The starting design was a 93-residue minibinder, modelled with its first helix lying across the target, a cystatin-like fold lipoprotein from Bacillaceae. Every structure and outcome here was computed, not measured.

Target: MMKRLGIVVTAAVFLAACGNGNSYDKAIDEVIEIENEALKKPGVKKDIDSLKREKACIRVFEEGKYIVIDYEIRTNDISSWVYKKDENSYNRDAGADDEVEELESVYVENEDLCQD

Starting binder: MERVKRRARRVVQIVRRFLDDPSELDEDVVESIYDFLSGQPDSLIFKVEDKTIRLRRVLEGDKIVYRLDISDDDNPDEYLDQIKFYEEIRRRR

Here is the predicted structure of the unmutated complex.
């Protein structure tokens, strides 16, 4: 029991207790909202009306500096983005893929949706 | 080199958002994207479906910036998406 061997949910609960407002919920919701605005761009091909948080593999790094979301934008097409926090807002940052590659996540949500 | 491969996959992912058939980005196109991101040439332009994809490498301040522009062929001055990749110059490895 001592080794945090519970589900990822257990680890998330501890992080929520330490975070601003209990967790990364606010930051994650912000990223989901931003991605949904991107999905509304003309010409984007998708099978979903919008991205729902429970439909994304969500990984948080460096206490919220990076949030990576992976989701099925259409059948057999996974969309993956790294969002990087600048001051108090998140932006897609394709260069941040390199920065996250060497890090370990501190929080994972919907891990059963995370592919390698 | 692993960085270039990751960036090539990112470019492919972005372009695929605008294609009816994502498999139209075949291996030859992906290799061309990889070659561009590896440092040659300074720009790459290709067409897939009715889209034109432009990749350019420009200097902004002391950072190298890769710009990806996607447009419809019948209206090339109206971009469907424009995305930037930043690389720090001389971050020698």
């Amino acid at each position: 029991m001592m080794k945090r061997l519970g589900i990822v949910v257990t680890a998330a609960v501890f992080l929520a207790a330490c975070g601003n407002g209990n967790s990364y919920d606010k930051a994650i919701d912000e990223v989901i909202e931003i991605e949904n605005e991107a999905l509304k761009k003309p010409g984007v091909k998708k099978d979903i009306d919008s991205l729902k948080r429970e439909k994304a593999c969500i990984r948080v790094f460096e206490e919220g500096k990076y949030i990576v979301i992976d989701y099925e934008i259409r059948t057999n097409d996974i969309s993956s983005w790294v969002y990087k926090k600048d001051e108090n807002s998140y932006n897609r940052d394709a260069g941040a893929d390199d920065e996250v590659e060497e890090l370990e996540s501190v929080y994972v949500e919907n891990e059963d949706l995370c592919q390698d | 080199m692993e960085r270039v491969k990751r960036r090539a996959r990112r470019v492919v992912q972005i372009v695929r958002r605008f294609l009816d058939d994502p498999s139209e980005l075949d291996e030859d196109v992906v290799e061309s994207i990889y070659d561009f991101l590896s440092g040659q040439p300074d720009s790459l332009i290709f067409k897939v479906e009715d889209k034109t994809i432009r990749l350019r490498r420009v200097l902004e301040g002391d950072k190298i910036v890769y710009r990806l522009d996607i447009s419809d062929d019948d209206n090339p001055d109206e971009y469907l998406d424009q995305i930037k990749f930043y690389e720090e110059i001389r971050r020698r490895r």

The helix's early arginines paired with the target's Asp97 and Asp98, and its middle crossed the strand bearing target Ser80 and Trp81. Its far end and the following loop met target Gly43 to Lys45 and Arg74, while the binder's fourth strand reached target Lys41 and Ala94. Each round modified the template, the best design so far.

## Round 1: Arg6

Our calculations indicated that changing arginine 6 to glutamate disfavored complex formation. On the first helix, Arg6 had rested against the target's Asp98 and Glu101, forming a salt bridge with Asp98. The variant could not be placed reliably, plausibly because an acid now faced an acidic patch.

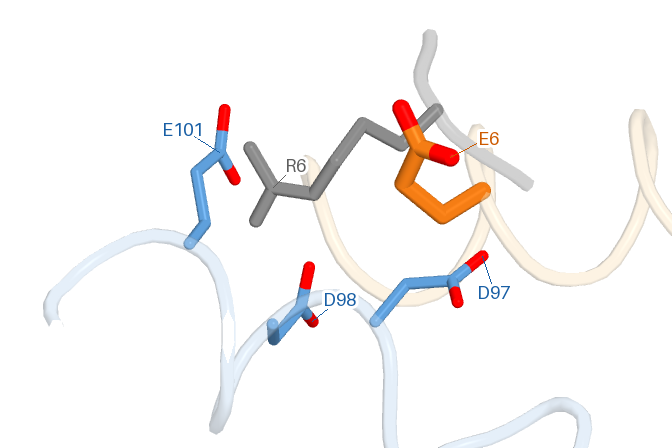
Arginine 6 to glutamate near target Asp97, Asp98 and Glu101, with the old side chain gray, the new one orange and target residues blue. Only one of the repeated predictions is pictured each time, with dashes for its possible hydrogen bonds; the description keeps to bonds found in a majority of the models.

## Round 2: Leu25

Leucine 25 to valine yielded a binder predicted to grip about as firmly as the template, which stayed. Neither side chain kept hold of the target from this loop. Elsewhere, the binder's Arg6 gained a salt bridge to target Glu101, and its Arg17 lost a hydrogen bond to target Ser79.

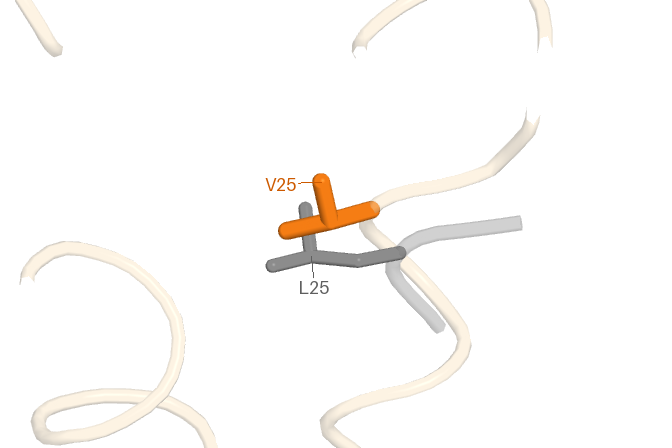
Leucine 25 to valine, with no target residue close enough to draw.

## Round 3: Phe18

In predicted binding, phenylalanine 18 to glutamine was a large step backward. The ring, at the end of the first helix, had lain against the target's Gly43 and Val44. With a flexible, polar side chain there, no dependable complex emerged. Glycine leaves the backbone exposed, which probably suits a flat ring.

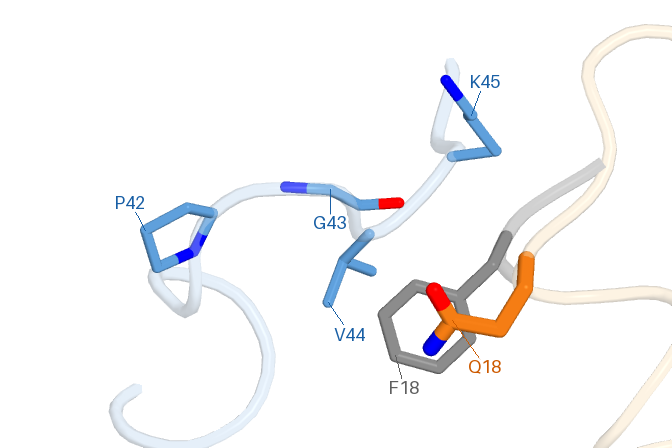
Phenylalanine 18 to glutamine beside target Pro42, Gly43, Val44 and Lys45.

## Round 4: Tyr86

The tyrosine 86 to phenylalanine variant was expected to bind about as strongly as the template and was not kept. This fourth-strand position made no lasting target contact with or without its hydroxyl. The binder's Arg6 gained a salt bridge to target Glu101, while its Arg3 lost one to target Asp98.

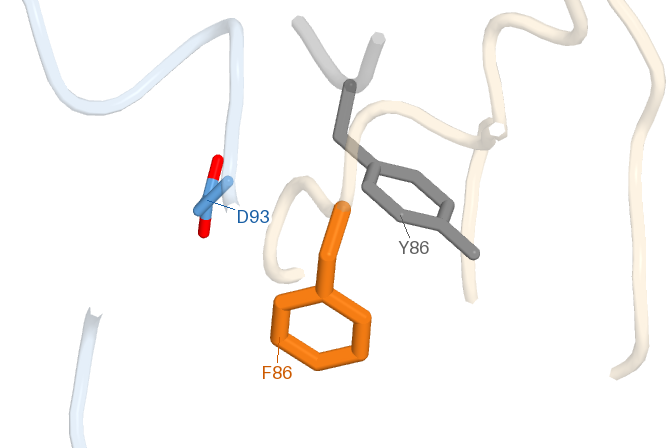
Tyrosine 86 to phenylalanine near target Asp93.

## Round 5: Leu19

Here's what leucine 19 to aspartate did: it lowered predicted affinity. Just past the first helix, Leu19 had hydrogen-bonded to the target's Arg74 through its backbone. Aspartate might seem a natural partner for arginine, yet the variant's position on the target was uncertain.

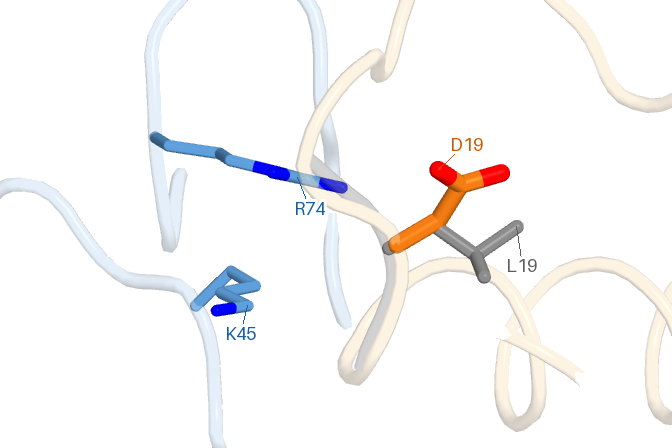
Leucine 19 to aspartate near target Lys45 and Arg74.

## Round 6: Leu19

Calculations indicated that leucine 19 to lysine also disfavored the complex. Again, no trustworthy arrangement showed whether the backbone bond to target Arg74 survived. Since both charges hurt, leucine's hydrophobic side chain may have helped hold the loop in shape.

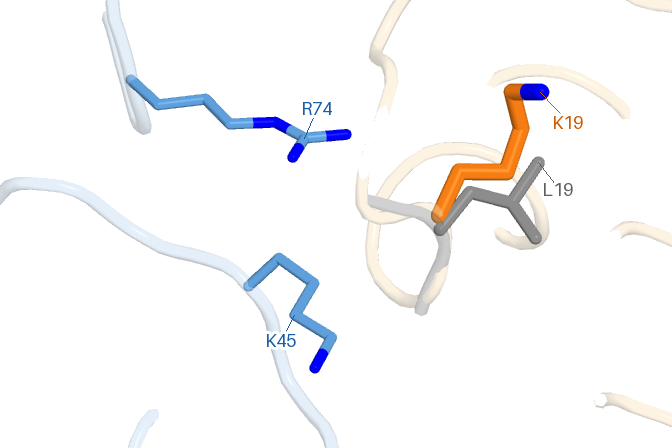
Leucine 19 to lysine near target Lys45 and Arg74.

## Round 7: Lys84

Lysine 84 to leucine gave a binder predicted to grip less firmly. On the fourth strand, Lys84 had no consistent target partner, and the variant could not be docked with confidence. The contacts did not explain this loss.

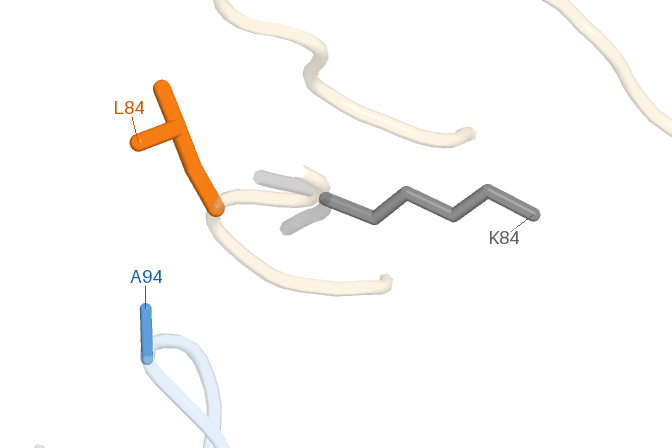
Lysine 84 to leucine near target Ala94, with the variant laid onto the earlier design's pose.

## Round 8: Phe18

For computed binding, phenylalanine 18 to threonine was a major setback, leaving no convincing complex. Short, branched threonine presumably could not cover the target's Gly43 and Val44 as the ring had. Like the glutamine result, this suggested a need for a broad, flat side chain.

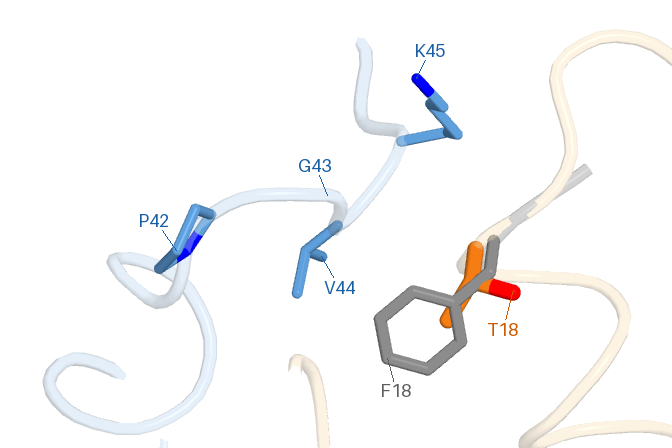
Phenylalanine 18 to threonine beside target Pro42, Gly43, Val44 and Lys45.

## Round 9: Arg6

The arginine 6 to tyrosine variant was predicted to bind less strongly, and its placement was unclear. Tyrosine offered bulk but could not replace the salt bridge to target Asp98. With neutral and acidic replacements both faring worse, the positive charge seemed to matter.

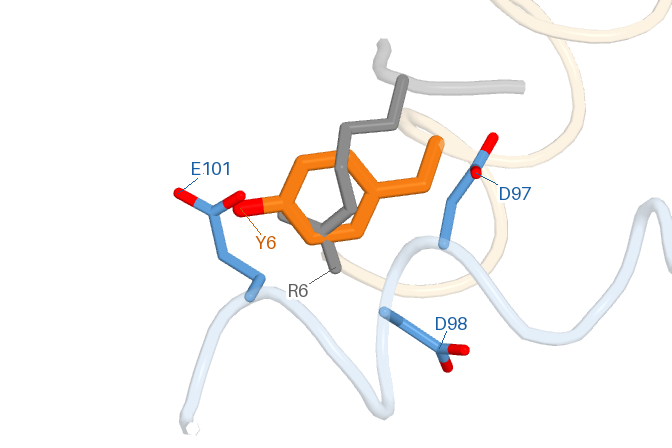
Arginine 6 to tyrosine near target Asp97, Asp98 and Glu101.

## Round 10: Arg7, Pro22 and Asp81

Together, arginine 7 to methionine, proline 22 to alanine and aspartate 81 to glycine sharply lowered predicted affinity. Helical Arg7 had paired with target Asp98, loop residue Pro22 had leaned on target Arg74, and fourth-strand Asp81 had paired with target Lys41. The variant had no reliable binding arrangement, and no single change could be blamed.

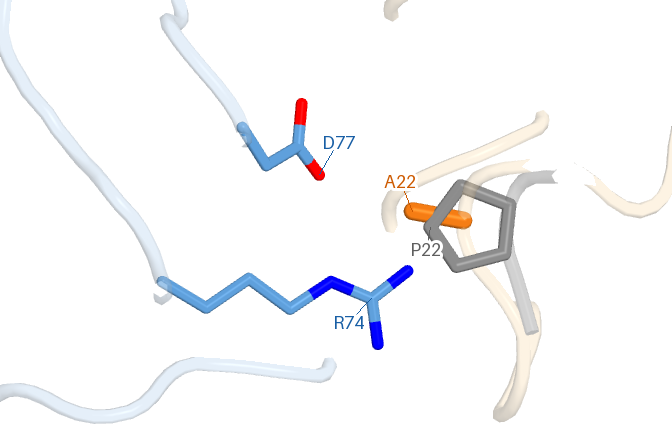
Proline 22 to alanine near target Arg74 and Asp77.

## Round 11: Arg10

Our calculations indicated that arginine 10 to lysine favored complex formation, and this variant became the template. From the middle of the first helix, lysine kept arginine's hydrogen bond to the target's Ser80 backbone, salt bridge to Asp97 and contact with Ala94, but lost contact with Trp81. Its smaller charged tip may have fitted more comfortably, though no new contact explained the gain.

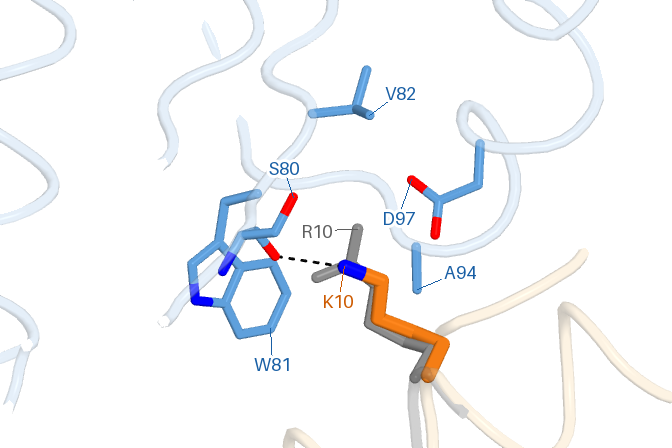
Arginine 10 to lysine among target Ser80, Trp81, Val82, Ala94 and Asp97.

## Round 12: Arg7

Arginine 7 to tryptophan yielded a binder predicted to grip far less firmly than the Lys10 template. The change removed the charge that had paired with target Asp98, and no credible complex showed where the ring would go. On this template, nothing apparently made up for that loss.

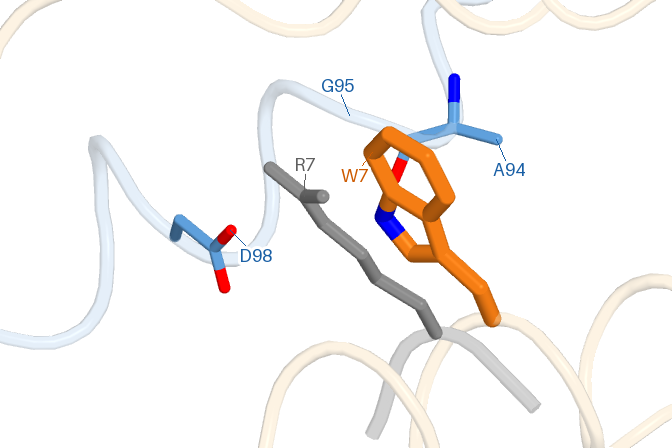
Arginine 7 to tryptophan near target Ala94, Gly95 and Asp98.

## Round 13: Arg17

In predicted binding, arginine 17 to glutamate was an improvement, and it joined Lys10 in the template. Late in the first helix, Arg17 had formed a salt bridge with target Glu35 but also sat close to the positive target Arg92.

Glutamate gave up that bridge, a hydrogen bond to target Tyr71 and contact with Val44. It kept the backbone bond to target Lys45, the hydrogen bond to Ser79 and contact with Ile73, while the binder's Gln13 settled against target Ser79. Relief of charge repulsion probably outweighed the losses.

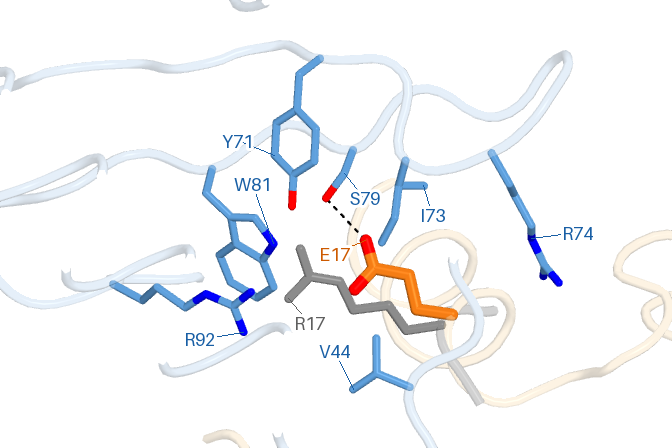
Arginine 17 to glutamate among target Val44, Tyr71, Ile73, Arg74, Ser79, Trp81 and Arg92.

## Round 14: Phe18, Val30 and Glu78

The variant combining phenylalanine 18 to tyrosine, valine 30 to alanine and glutamate 78 to lysine was expected to bind about as strongly, so the template stayed. Tyrosine still covered the target's Gly43 and Val44, consistent with a preference for a ring. Position 30, on the second helix, and position 78, in a loop, made no steady contact before or after.

Among other shifts, the binder's Leu80 reached target Pro42, and its Phe85 traded contact with target Ala94 for a backbone bond to Gly95.

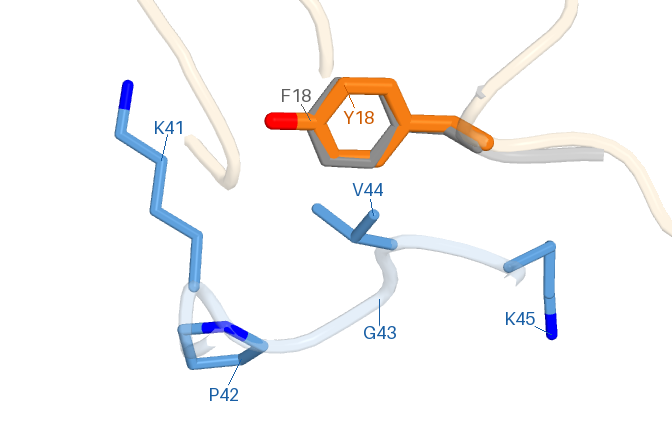
Phenylalanine 18 to tyrosine beside target Lys41, Pro42, Gly43, Val44 and Lys45.

## Round 15: Asp74

Changing the binder's aspartate 74 to serine left predicted affinity essentially unchanged, and it was not carried forward. Neither residue engaged the target from this loop. The binder's Arg3 lost its salt bridge to target Asp98, at no evident cost.

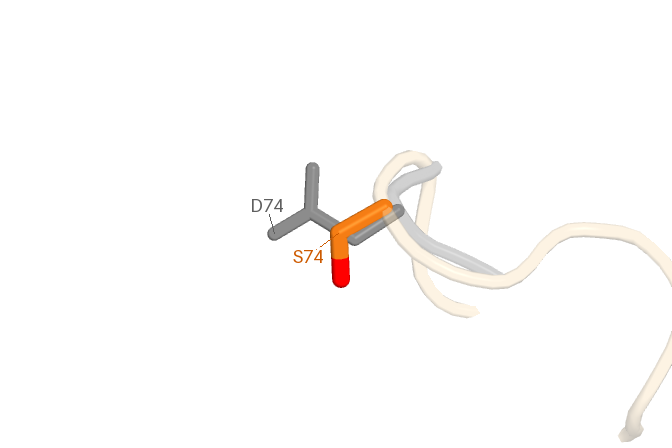
Aspartate 74 to serine, with no target residue near enough to show.

## Round 16: Arg16

Calculations indicated that arginine 16 to leucine disfavored the complex. Both residues hydrogen-bonded to the target's Arg74 through their backbone near the end of the first helix, so the contacts did not account for the decline. Arginine may have better suited the polar surroundings, including target Asp77.

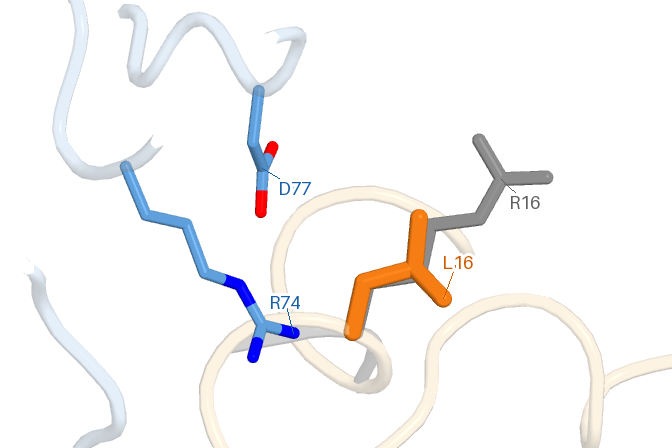
Arginine 16 to leucine near target Arg74 and Asp77.

## Round 17: Arg7, Phe18 and Ile83

Arginine 7 to tryptophan, phenylalanine 18 to tyrosine and isoleucine 83 to phenylalanine yielded a binder predicted to grip more firmly, and all three were kept. Trp7 replaced the salt bridge to target Asp98 by lying against target Gly95 and hydrogen-bonding to its backbone. Tyr18 stayed over target Gly43 and Val44. On the fourth strand, Phe83 pressed against target Trp81 and Ala94, which isoleucine had only grazed.

The binder's Lys10 and Leu80 gained contact with target Ala94 and Pro42, respectively. However, its Arg3 and Arg6 lost salt bridges to target Asp98 and Glu101, and its Lys51 neared the like-charged target Lys45.

Broader aromatic packing may explain the gain, but no one change could take the credit. Trp7 had fared badly before Glu17, Tyr18 and Phe83 were present, so its effect seemed to depend on context.

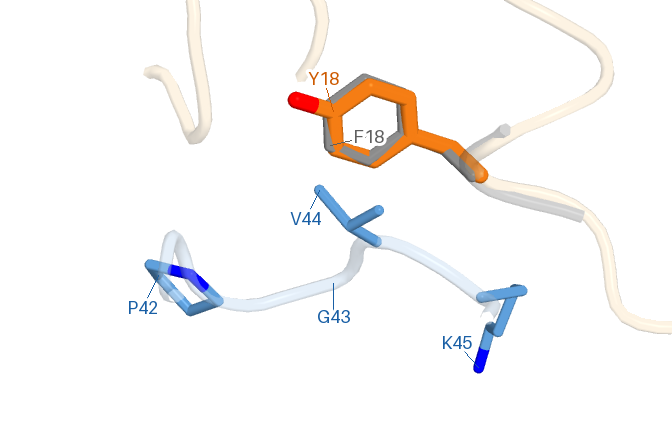
Phenylalanine 18 to tyrosine beside target Pro42, Gly43, Val44 and Lys45.

## What this target wants

The best design carried Trp7, Lys10, Glu17, Tyr18 and Phe83. It had a confidently modelled interface and was predicted to bind far better than the start.

Final binder: MERVKRWARKVVQIVREYLDDPSELDEDVVESIYDFLSGQPDSLIFKVEDKTIRLRRVLEGDKIVYRLDISDDDNPDEYLDQFKFYEEIRRRR

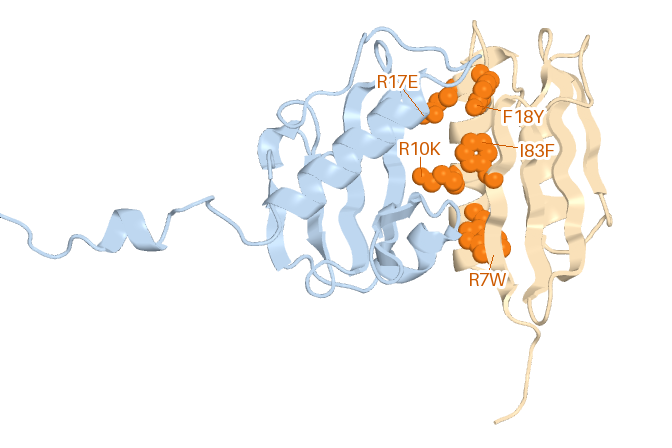
The whole final complex, with the target pale blue, the binder pale orange and side chains that differ from the start as orange spheres.

The predictions favored a first helix matched to the target's local charge: arginine at binder position 6 facing Asp98 and Glu101, lysine at 10 facing Asp97, and glutamate at 17 near Arg92. They also favored an aromatic ring at 18 over the target's Gly43 and Val44. Tryptophan at 7, against target Gly95, and phenylalanine at 83, against target Trp81 and Ala94, were supported only as part of a combination.

The calculations argued against losing the charge at binder position 6, putting a small or flexible polar residue at 18, or replacing Arg7 in isolation. They also favored keeping the binder's Arg16, Leu19 and Lys84, although none showed a steady side-chain contact with the target.